# Designing a minibinder against a bacterial DUF4331 domain-containing protein

Target sequence: MSHHLDTPLARQNGRLYIDDLYVFQGDASTVFIVDVNSTITGPDVQAGLHPEARYEFKVHVDDGAFEELTLRIAADGEPDADGRQTFTVRSLTGDEARDDSAEGTLLASGRTGEEVSGGGVRVWTDRVIDPFYIDLGQLATINAAVAKGTKVDSSTWDPQRATNSFANTTVQAIVVEVSHEHPILRPGARVGVWCATKLATDAGGWRQINRFGLPMMWPIFWPTDADFSNPANDRHPSEDREGAGKYIADQIAAVVAANGNSADPQGYGWTAMQRIFPEVMPYVVGTPASFGFAGINGRSLADNAPEVMFSLVLGKATPDGLDPSVNERLRTTTFPYVVKP

Starting binder: GKADIKELFIYIFRQKEVVSSYRILDKEDYRELIKDHIKYMIEYFSKHNEKFGKFLKDLLKDLEEKDFSKEELKKIAKEIVEELWDLIIEAAR

Predicted complex (target, then binder):
Amino acid sequence: MSHHLDTPLARQNGRLYIDDLYVFQGDASTVFIVDVNSTITGPDVQAGLHPEARYEFKVHVDDGAFEELTLRIAADGEPDADGRQTFTVRSLTGDEARDDSAEGTLLASGRTGEEVSGGGVRVWTDRVIDPFYIDLGQLATINAAVAKGTKVDSSTWDPQRATNSFANTTVQAIVVEVSHEHPILRPGARVGVWCATKLATDAGGWRQINRFGLPMMWPIFWPTDADFSNPANDRHPSEDREGAGKYIADQIAAVVAANGNSADPQGYGWTAMQRIFPEVMPYVVGTPASFGFAGINGRSLADNAPEVMFSLVLGKATPDGLDPSVNERLRTTTFPYVVKP
Amino acid sequence: GKADIKELFIYIFRQKEVVSSYRILDKEDYRELIKDHIKYMIEYFSKHNEKFGKFLKDLLKDLEEKDFSKEELKKIAKEIVEELWDLIIEAAR
């Protein structure tokens, strides 16, 4: 008897997979956005948040190796007849930020699709049009060169004809806006941000399923990333350099050497890897976010992350033929900052 | 015609989630997830790349008839990623 072919179980995993993280300033506040469950994997995505999952933003302070703040979002059951779920947002600080058994402090509770406020935060979650933009033809061209350590073939793709391959893709966004009155998120604070999805186990514990700090990290290194990206999902960012550091540095060194983009390819590869790992997005609270080649300081919804990461990996300015005008209608300047379909 | 590059990316993004799901699913559910995605891809690739379509059909038959360990299932799922990646690179040329 086969009762597994079209089960909800086969489709539920999409709600655990992170597509992007954004960190930028709001009005006297810090905005965190994680996107999950993208239709870039196909149109048959299951609605809502996973009822047995936790969606967590992780915040490090200064150069700390471990998070000092966790913002934890969890839904209480599957969507109801109106397609809505009840969810909570909780804060965990200090040692509790790293403790899956800790209950944390309830900041607010409410329903998906509605603004929920309390405890110095505003929270909103619903399906939105994906603000991420990329030409996947360029990704294929660059990835072929990176994977083989060869010169980029400029005859296969033209920035003058670039288009957004993610046009009309939708994601489940979770938006958390935290007041600057929060002790860890005061203006001038140096923080590092990442996010994770965790799933309840039958034994009453939690297992990390997916995590995300920096955009475009693994797609550039396909397919040879398979032995590194999946293990990384089970691990904390503090293990990144020991895990995949040499692999990433060597891949970058080989491709920059093949393209003549560095006088010291090995040194460049090592330096670029250190800017990527530990995979935690640096941000100075109270400043404009800019995910840029010259430096990473958060990530706004407008930032052209693929162009930045292609340039970092190749060791040379690598225009992607796209700019922030591509998603101008998919972002706003007021909460919840993202746009429904 | 030839497989469209955006469609190929849809399948590889989905297949990478399938690979990662060994961490969530027991062996039988994982086997069924792999089979489900293969069936979905067969519909497209039977028309757009007969060689890969046949590869998928043969693999589906193996998955229906043979017993695999969870580690062997993970390897099968990763092999499909590598095949899809090869197709993406060819489509970009």

All structures and effects on binding here are a model's estimates, not measurements.

1. What happens when the starting binder takes R23N in helix 1, with D29Q and D36W in helix 2? Prediction: It is far less likely to bind, by the model. Binder Arg23 had hydrogen-bonded to target Arg207 and Ile209 and formed a salt bridge with Asp234, which neutral asparagine cannot do. Neither mutated aspartate had a steady contact. The variant cannot be placed reliably, so the cause is uncertain.

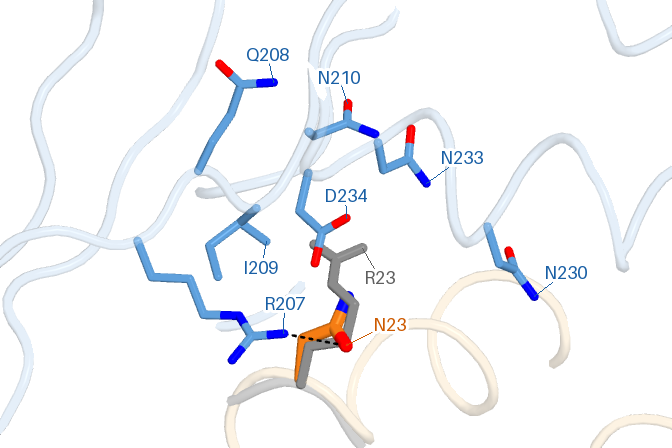
R23N near target Arg207, Ile209 and Asp234, with the old side chain gray, the new one orange and target residues blue. Throughout, dashed lines are the polar contacts of just the one model drawn; the text counts only contacts that most of the models share.

2. How does the binder fare with K6A in helix 1 and W85N in helix 4? Prediction: The pair is strongly disfavored by the calculation. Binder Lys6 had hydrogen-bonded to the target's Ser165 backbone, while Trp85 lay against target Asn143, Ala147, Trp222 and Pro223. No dependable complex emerges, plausibly because both replacements are too small to do those jobs.

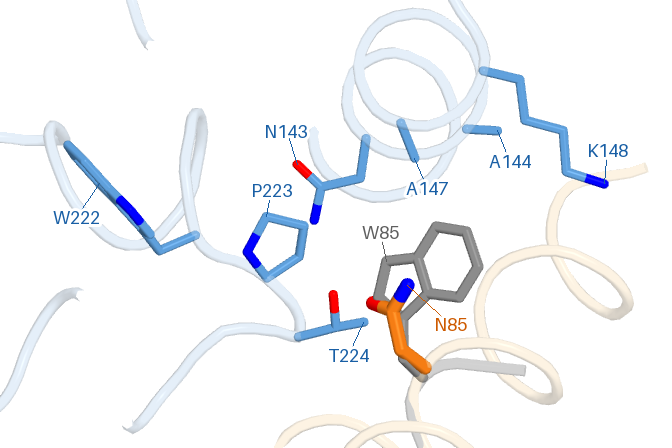
W85N beside target Asn143, Ala147, Trp222 and Pro223.

3. What do K6S and E17W, both in helix 1, do? Prediction: Predicted binding is weaker. Binder Ser6 only grazes target Leu136 and Ser165, losing lysine's hydrogen bond. Trp17 keeps glutamate's contact with target Tyr17 and adds Asn13, but binder Phe9 leaves target Trp222. The added bulk seemingly fails to offset the losses.

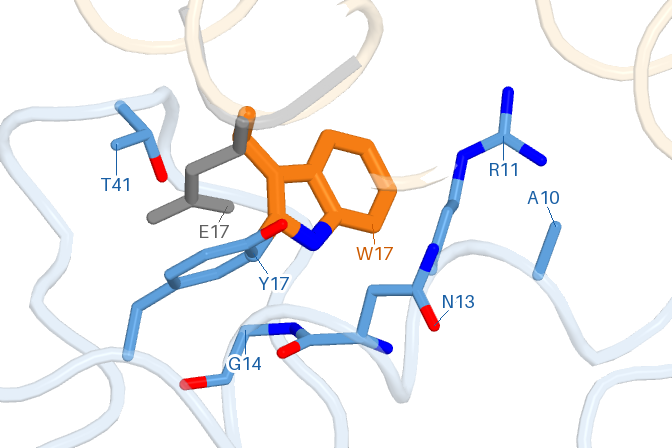
E17W near target Asn13 and Tyr17.

4. What follows from placing valines in helices 1 and 2, through R14V and D29V? Prediction: They are predicted to be deleterious. Binder Val14 touches target Thr41 as arginine did, and position 29 still has no steady partner, so the contacts do not explain the decline.

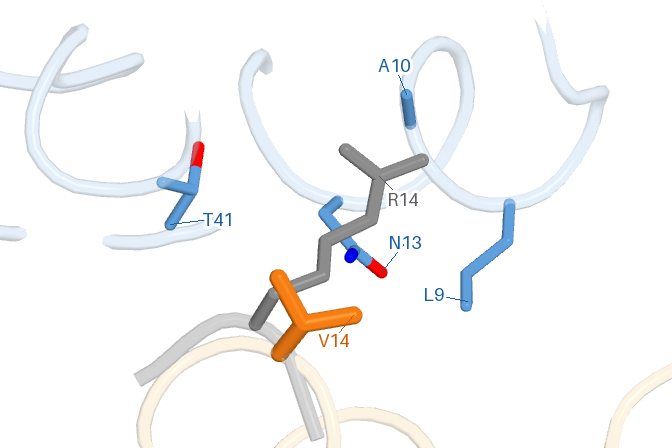
R14V beside target Thr41.

5. What is the effect of S20M in helix 1, V81K in helix 4 and R93Q at the binder's end? Prediction: The set is predicted to be beneficial and becomes the running best. Binder Ser20 had only brushed the target, whereas the longer, nonpolar Met20 rests on target Tyr17 and Asn210. Lys81 and Gln93 make glancing contacts. Binder Ile5 gains target Ala140, though Phe9 loses target Trp222 and Lys16 its salt bridge to target Asp225. Methionine's packing may explain the gain, but no variant isolates it.

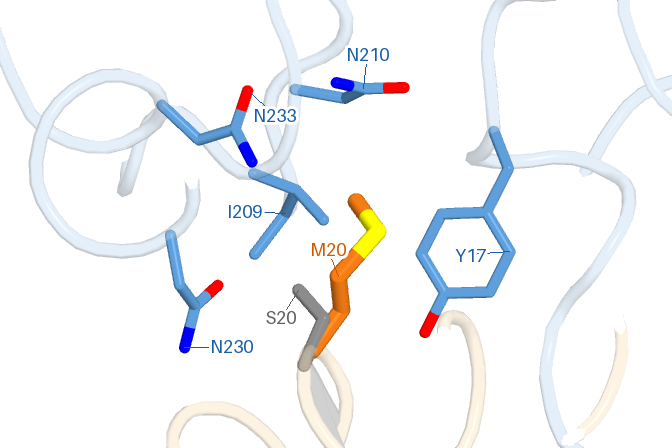
S20M near target Tyr17 and Asn210.

6. How do E17L and M20Y in helix 1 compare with the running best? Prediction: They are predicted to be neutral and are not kept. Binder Leu17 extends glutamate's contact with target Tyr17 to Gly14 and Thr41. Tyr20 holds target Asn210 but trades Tyr17 for Ile209. This patch appears to accept different large side chains.

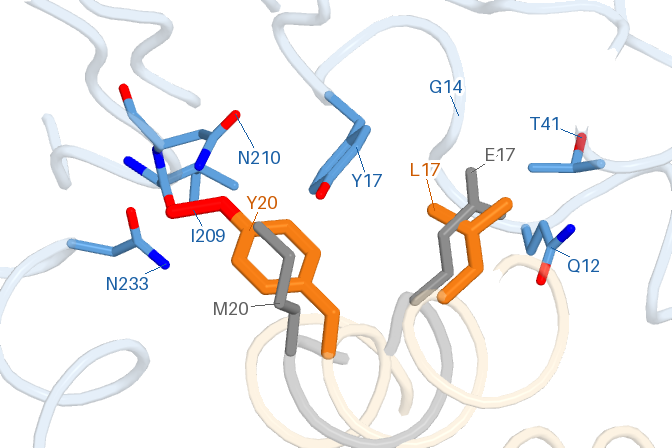
M20Y and E17L near target Gly14, Tyr17, Thr41, Ile209 and Asn210.

7. What comes of removing positive charges from helix 1 with K6Q and R23L? Prediction: The mutations are predicted to be harmless, and the running best stands. Binder Gln6 loses the hydrogen bond to target Ser165. Leu23 gives up the salt bridge to target Asp234 but keeps a backbone hydrogen bond to Arg207 and nestles against Arg207 and Ile209. Nonpolar packing, with no like charge beside Arg207, may compensate.

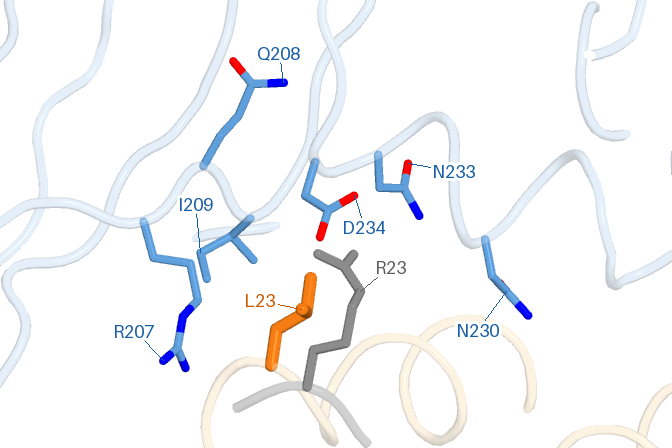
R23L near target Arg207, Ile209 and Asp234.

8. Where do F13L in helix 1, D29E in helix 2 and K74T in helix 4 leave the design? Prediction: Predicted binding is much weaker. Binder Phe13 had fitted among target Ile40, Leu136, Phe166 and Trp222, but Leu13 reaches only Ile40. Position 29 loses target Leu9, and position 74 its faint touch on target Asp227. The binder shifts, breaking its Lys78 salt bridge to Asp227. An underfilled hydrophobic pocket is a likely contributor.

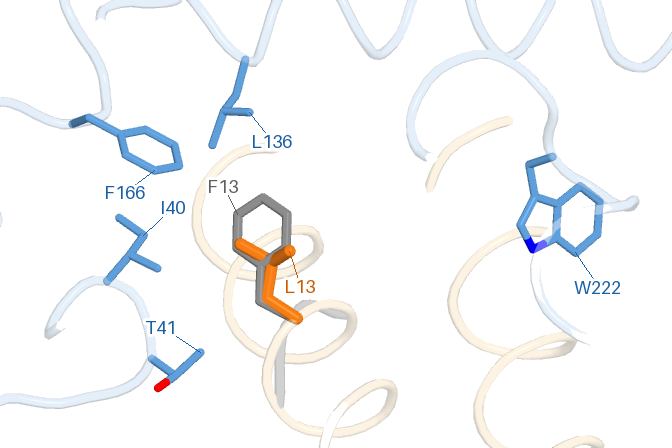
F13L among target Ile40, Leu136, Phe166 and Trp222.

9. What results from W85F and A92V in helix 4? Prediction: The calculation favors the pair, which is carried forward. Binder Phe85 gives up tryptophan's contact with target Asn143 but stays on Trp222 and Pro223. Val92 lacks alanine's backbone hydrogen bond to target Thr156 but packs against Ala140, Thr141 and Thr156. Binder Ile24 also gains target Tyr17. A closer nonpolar fit may account for the improvement.

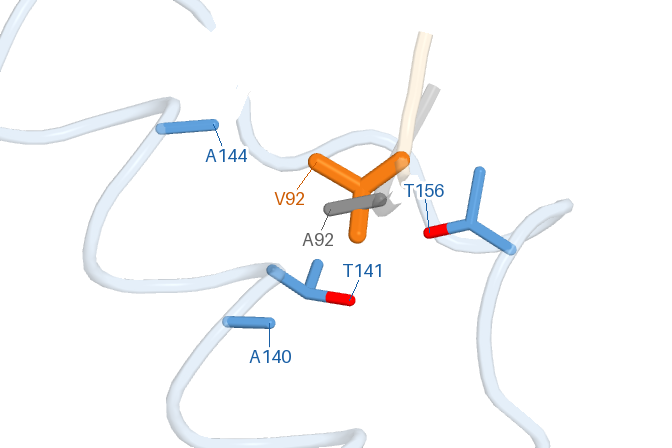
A92V beside target Ala140, Thr141 and Thr156.

10. How does the design respond to Y22R in helix 1 and K78L in helix 4? Prediction: The pair is predicted to be very harmful. Binder Tyr22 had no steady target contact, while Lys78 hydrogen-bonded to the target's Ala226 backbone, which a leucine side chain cannot do. With no trustworthy placement for the variant, either mutation could be responsible.

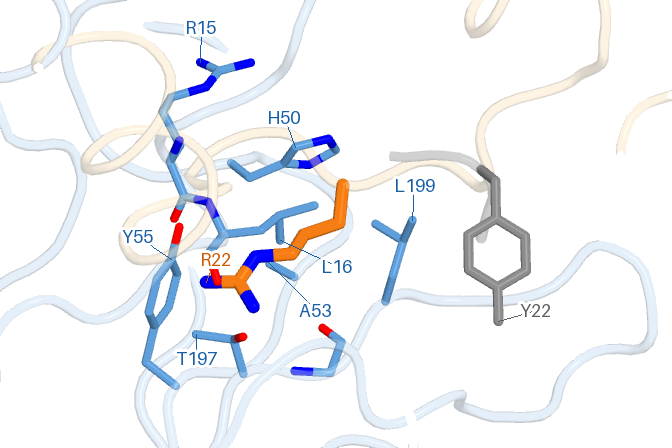
Y22R overlaid on the earlier design's pose, near target Arg15, Leu16 and Leu199.

11. What about R14Q and R23W in helix 1, with D36P in helix 2? Prediction: By the model, binding becomes much less likely. Binder Arg14 had contacted target Leu5 and Thr41, Arg23 paired with target Asp234, and Asp36 skimmed target Pro8 and Leu9. The model finds no convincing arrangement. Proline may disrupt the helix, and both arginines' charges are gone.

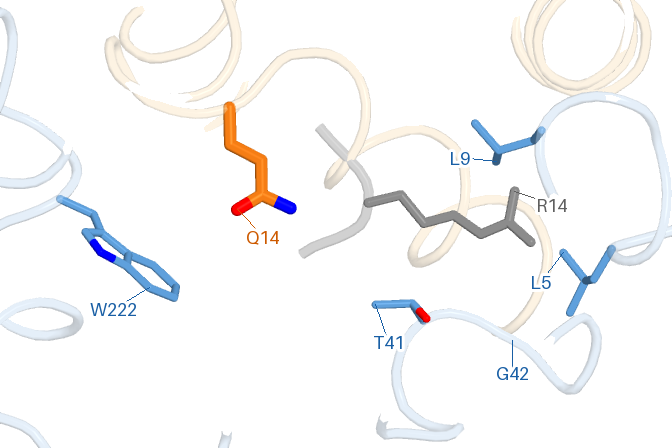
R14Q overlaid on the earlier design's pose, near target Leu5 and Thr41.

12. What do K74Y and E82K in helix 4 bring? Prediction: Predicted binding is stronger, making this the running best. Neither binder position had a steady contact. Tyr74 now hydrogen-bonds to target Asn230, while Lys82 remains free. Binder Glu17 loses a backbone hydrogen bond to target Tyr17, but in helix 2, Glu32 and Leu33 settle against target Arg11 and Asp36 forms a salt bridge with it. The benefit may therefore be partly indirect.

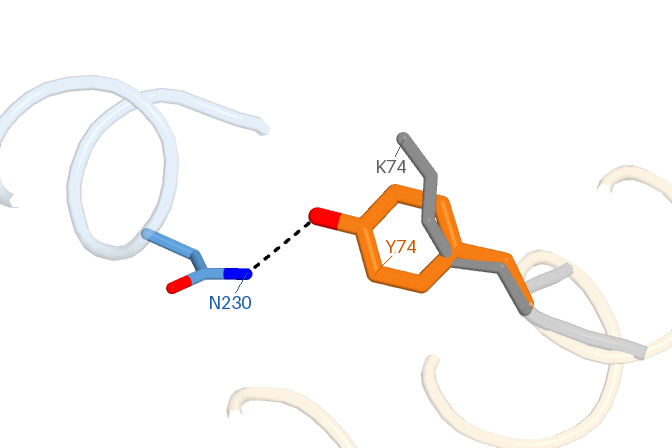
K74Y beside target Asn230.

13. What is the outcome of F13G in helix 1 with L33F in helix 2? Prediction: They are predicted to be highly deleterious. Binder Gly13 vacates phenylalanine's pocket and scarcely reaches target Thr41. Phe33 meets target Leu5 instead of Arg11 and Gln12, and binder Glu32 and Asp36 also release Arg11. Glycine may additionally loosen the helix.

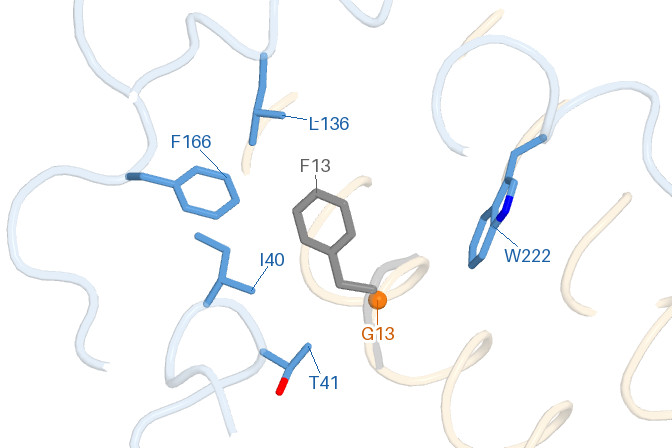
F13G among target Ile40, Thr41, Leu136, Phe166 and Trp222.

14. How do F13L and R23G in helix 1 fare together? Prediction: The calculation disfavors them. Binder Leu13 retains target Ile40 and Trp222 but loses Leu136 and Phe166. Gly23 keeps only the backbone hydrogen bond to target Arg207, dropping arginine's links to Gln208, Ile209 and Asp234. The binder moves and lets go of target Arg11, suggesting that the larger side chains helped position it.

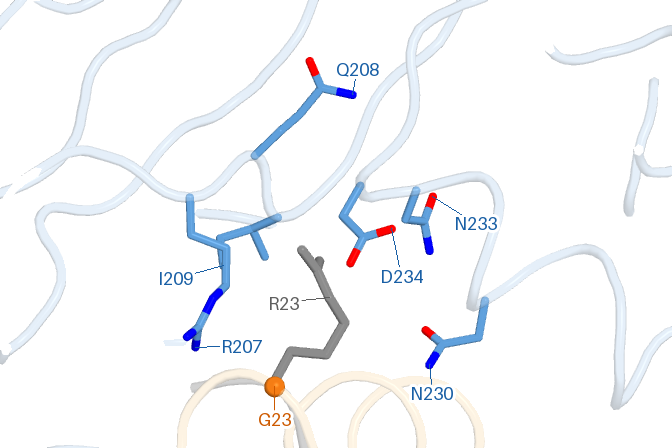
R23G near target Arg207, Gln208, Ile209 and Asp234.

The overall best comes from trial 12 and carries S20M, K74Y, V81K, E82K, W85F, A92V and R93Q. It is confidently modelled, with predicted binding far stronger than the starting binder's.

Final binder: GKADIKELFIYIFRQKEVVMSYRILDKEDYRELIKDHIKYMIEYFSKHNEKFGKFLKDLLKDLEEKDFSKEELYKIAKEIKKELFDLIIEAVQ

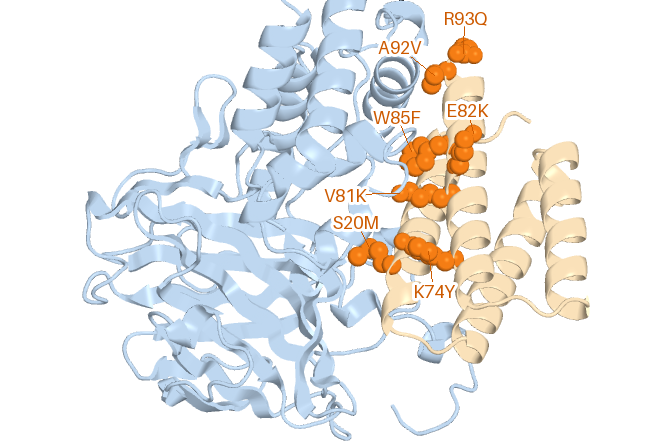
The final complex, with the target pale blue, the binder pale orange and side chains that differ from the start as orange spheres.

The predictions favor a hydrophobic center: binder Phe13 among target Ile40, Leu136, Phe166 and Trp222, with Phe9 alongside and an aromatic ring at binder position 85 against target Trp222 and Pro223. They also favor Met20 or Tyr20 near target Asn210, Ile24 against target Leu199 and Ile209, and Val92 against target Ala140.

Around that center, the favored design pairs binder Arg23 with target Asp234, Lys78 with Asp227, Lys81 with Asp225, Asp36 with Arg11, and Tyr74 with Asn230. Leucine at binder position 23 and glutamine at 6 appear tolerable. Although these mutations were never tried alone, the predictions argue against shrinking binder Phe13, small residues at 6, 23 or 85, tryptophan at 23, and replacing Arg14, Asp36 or Lys78.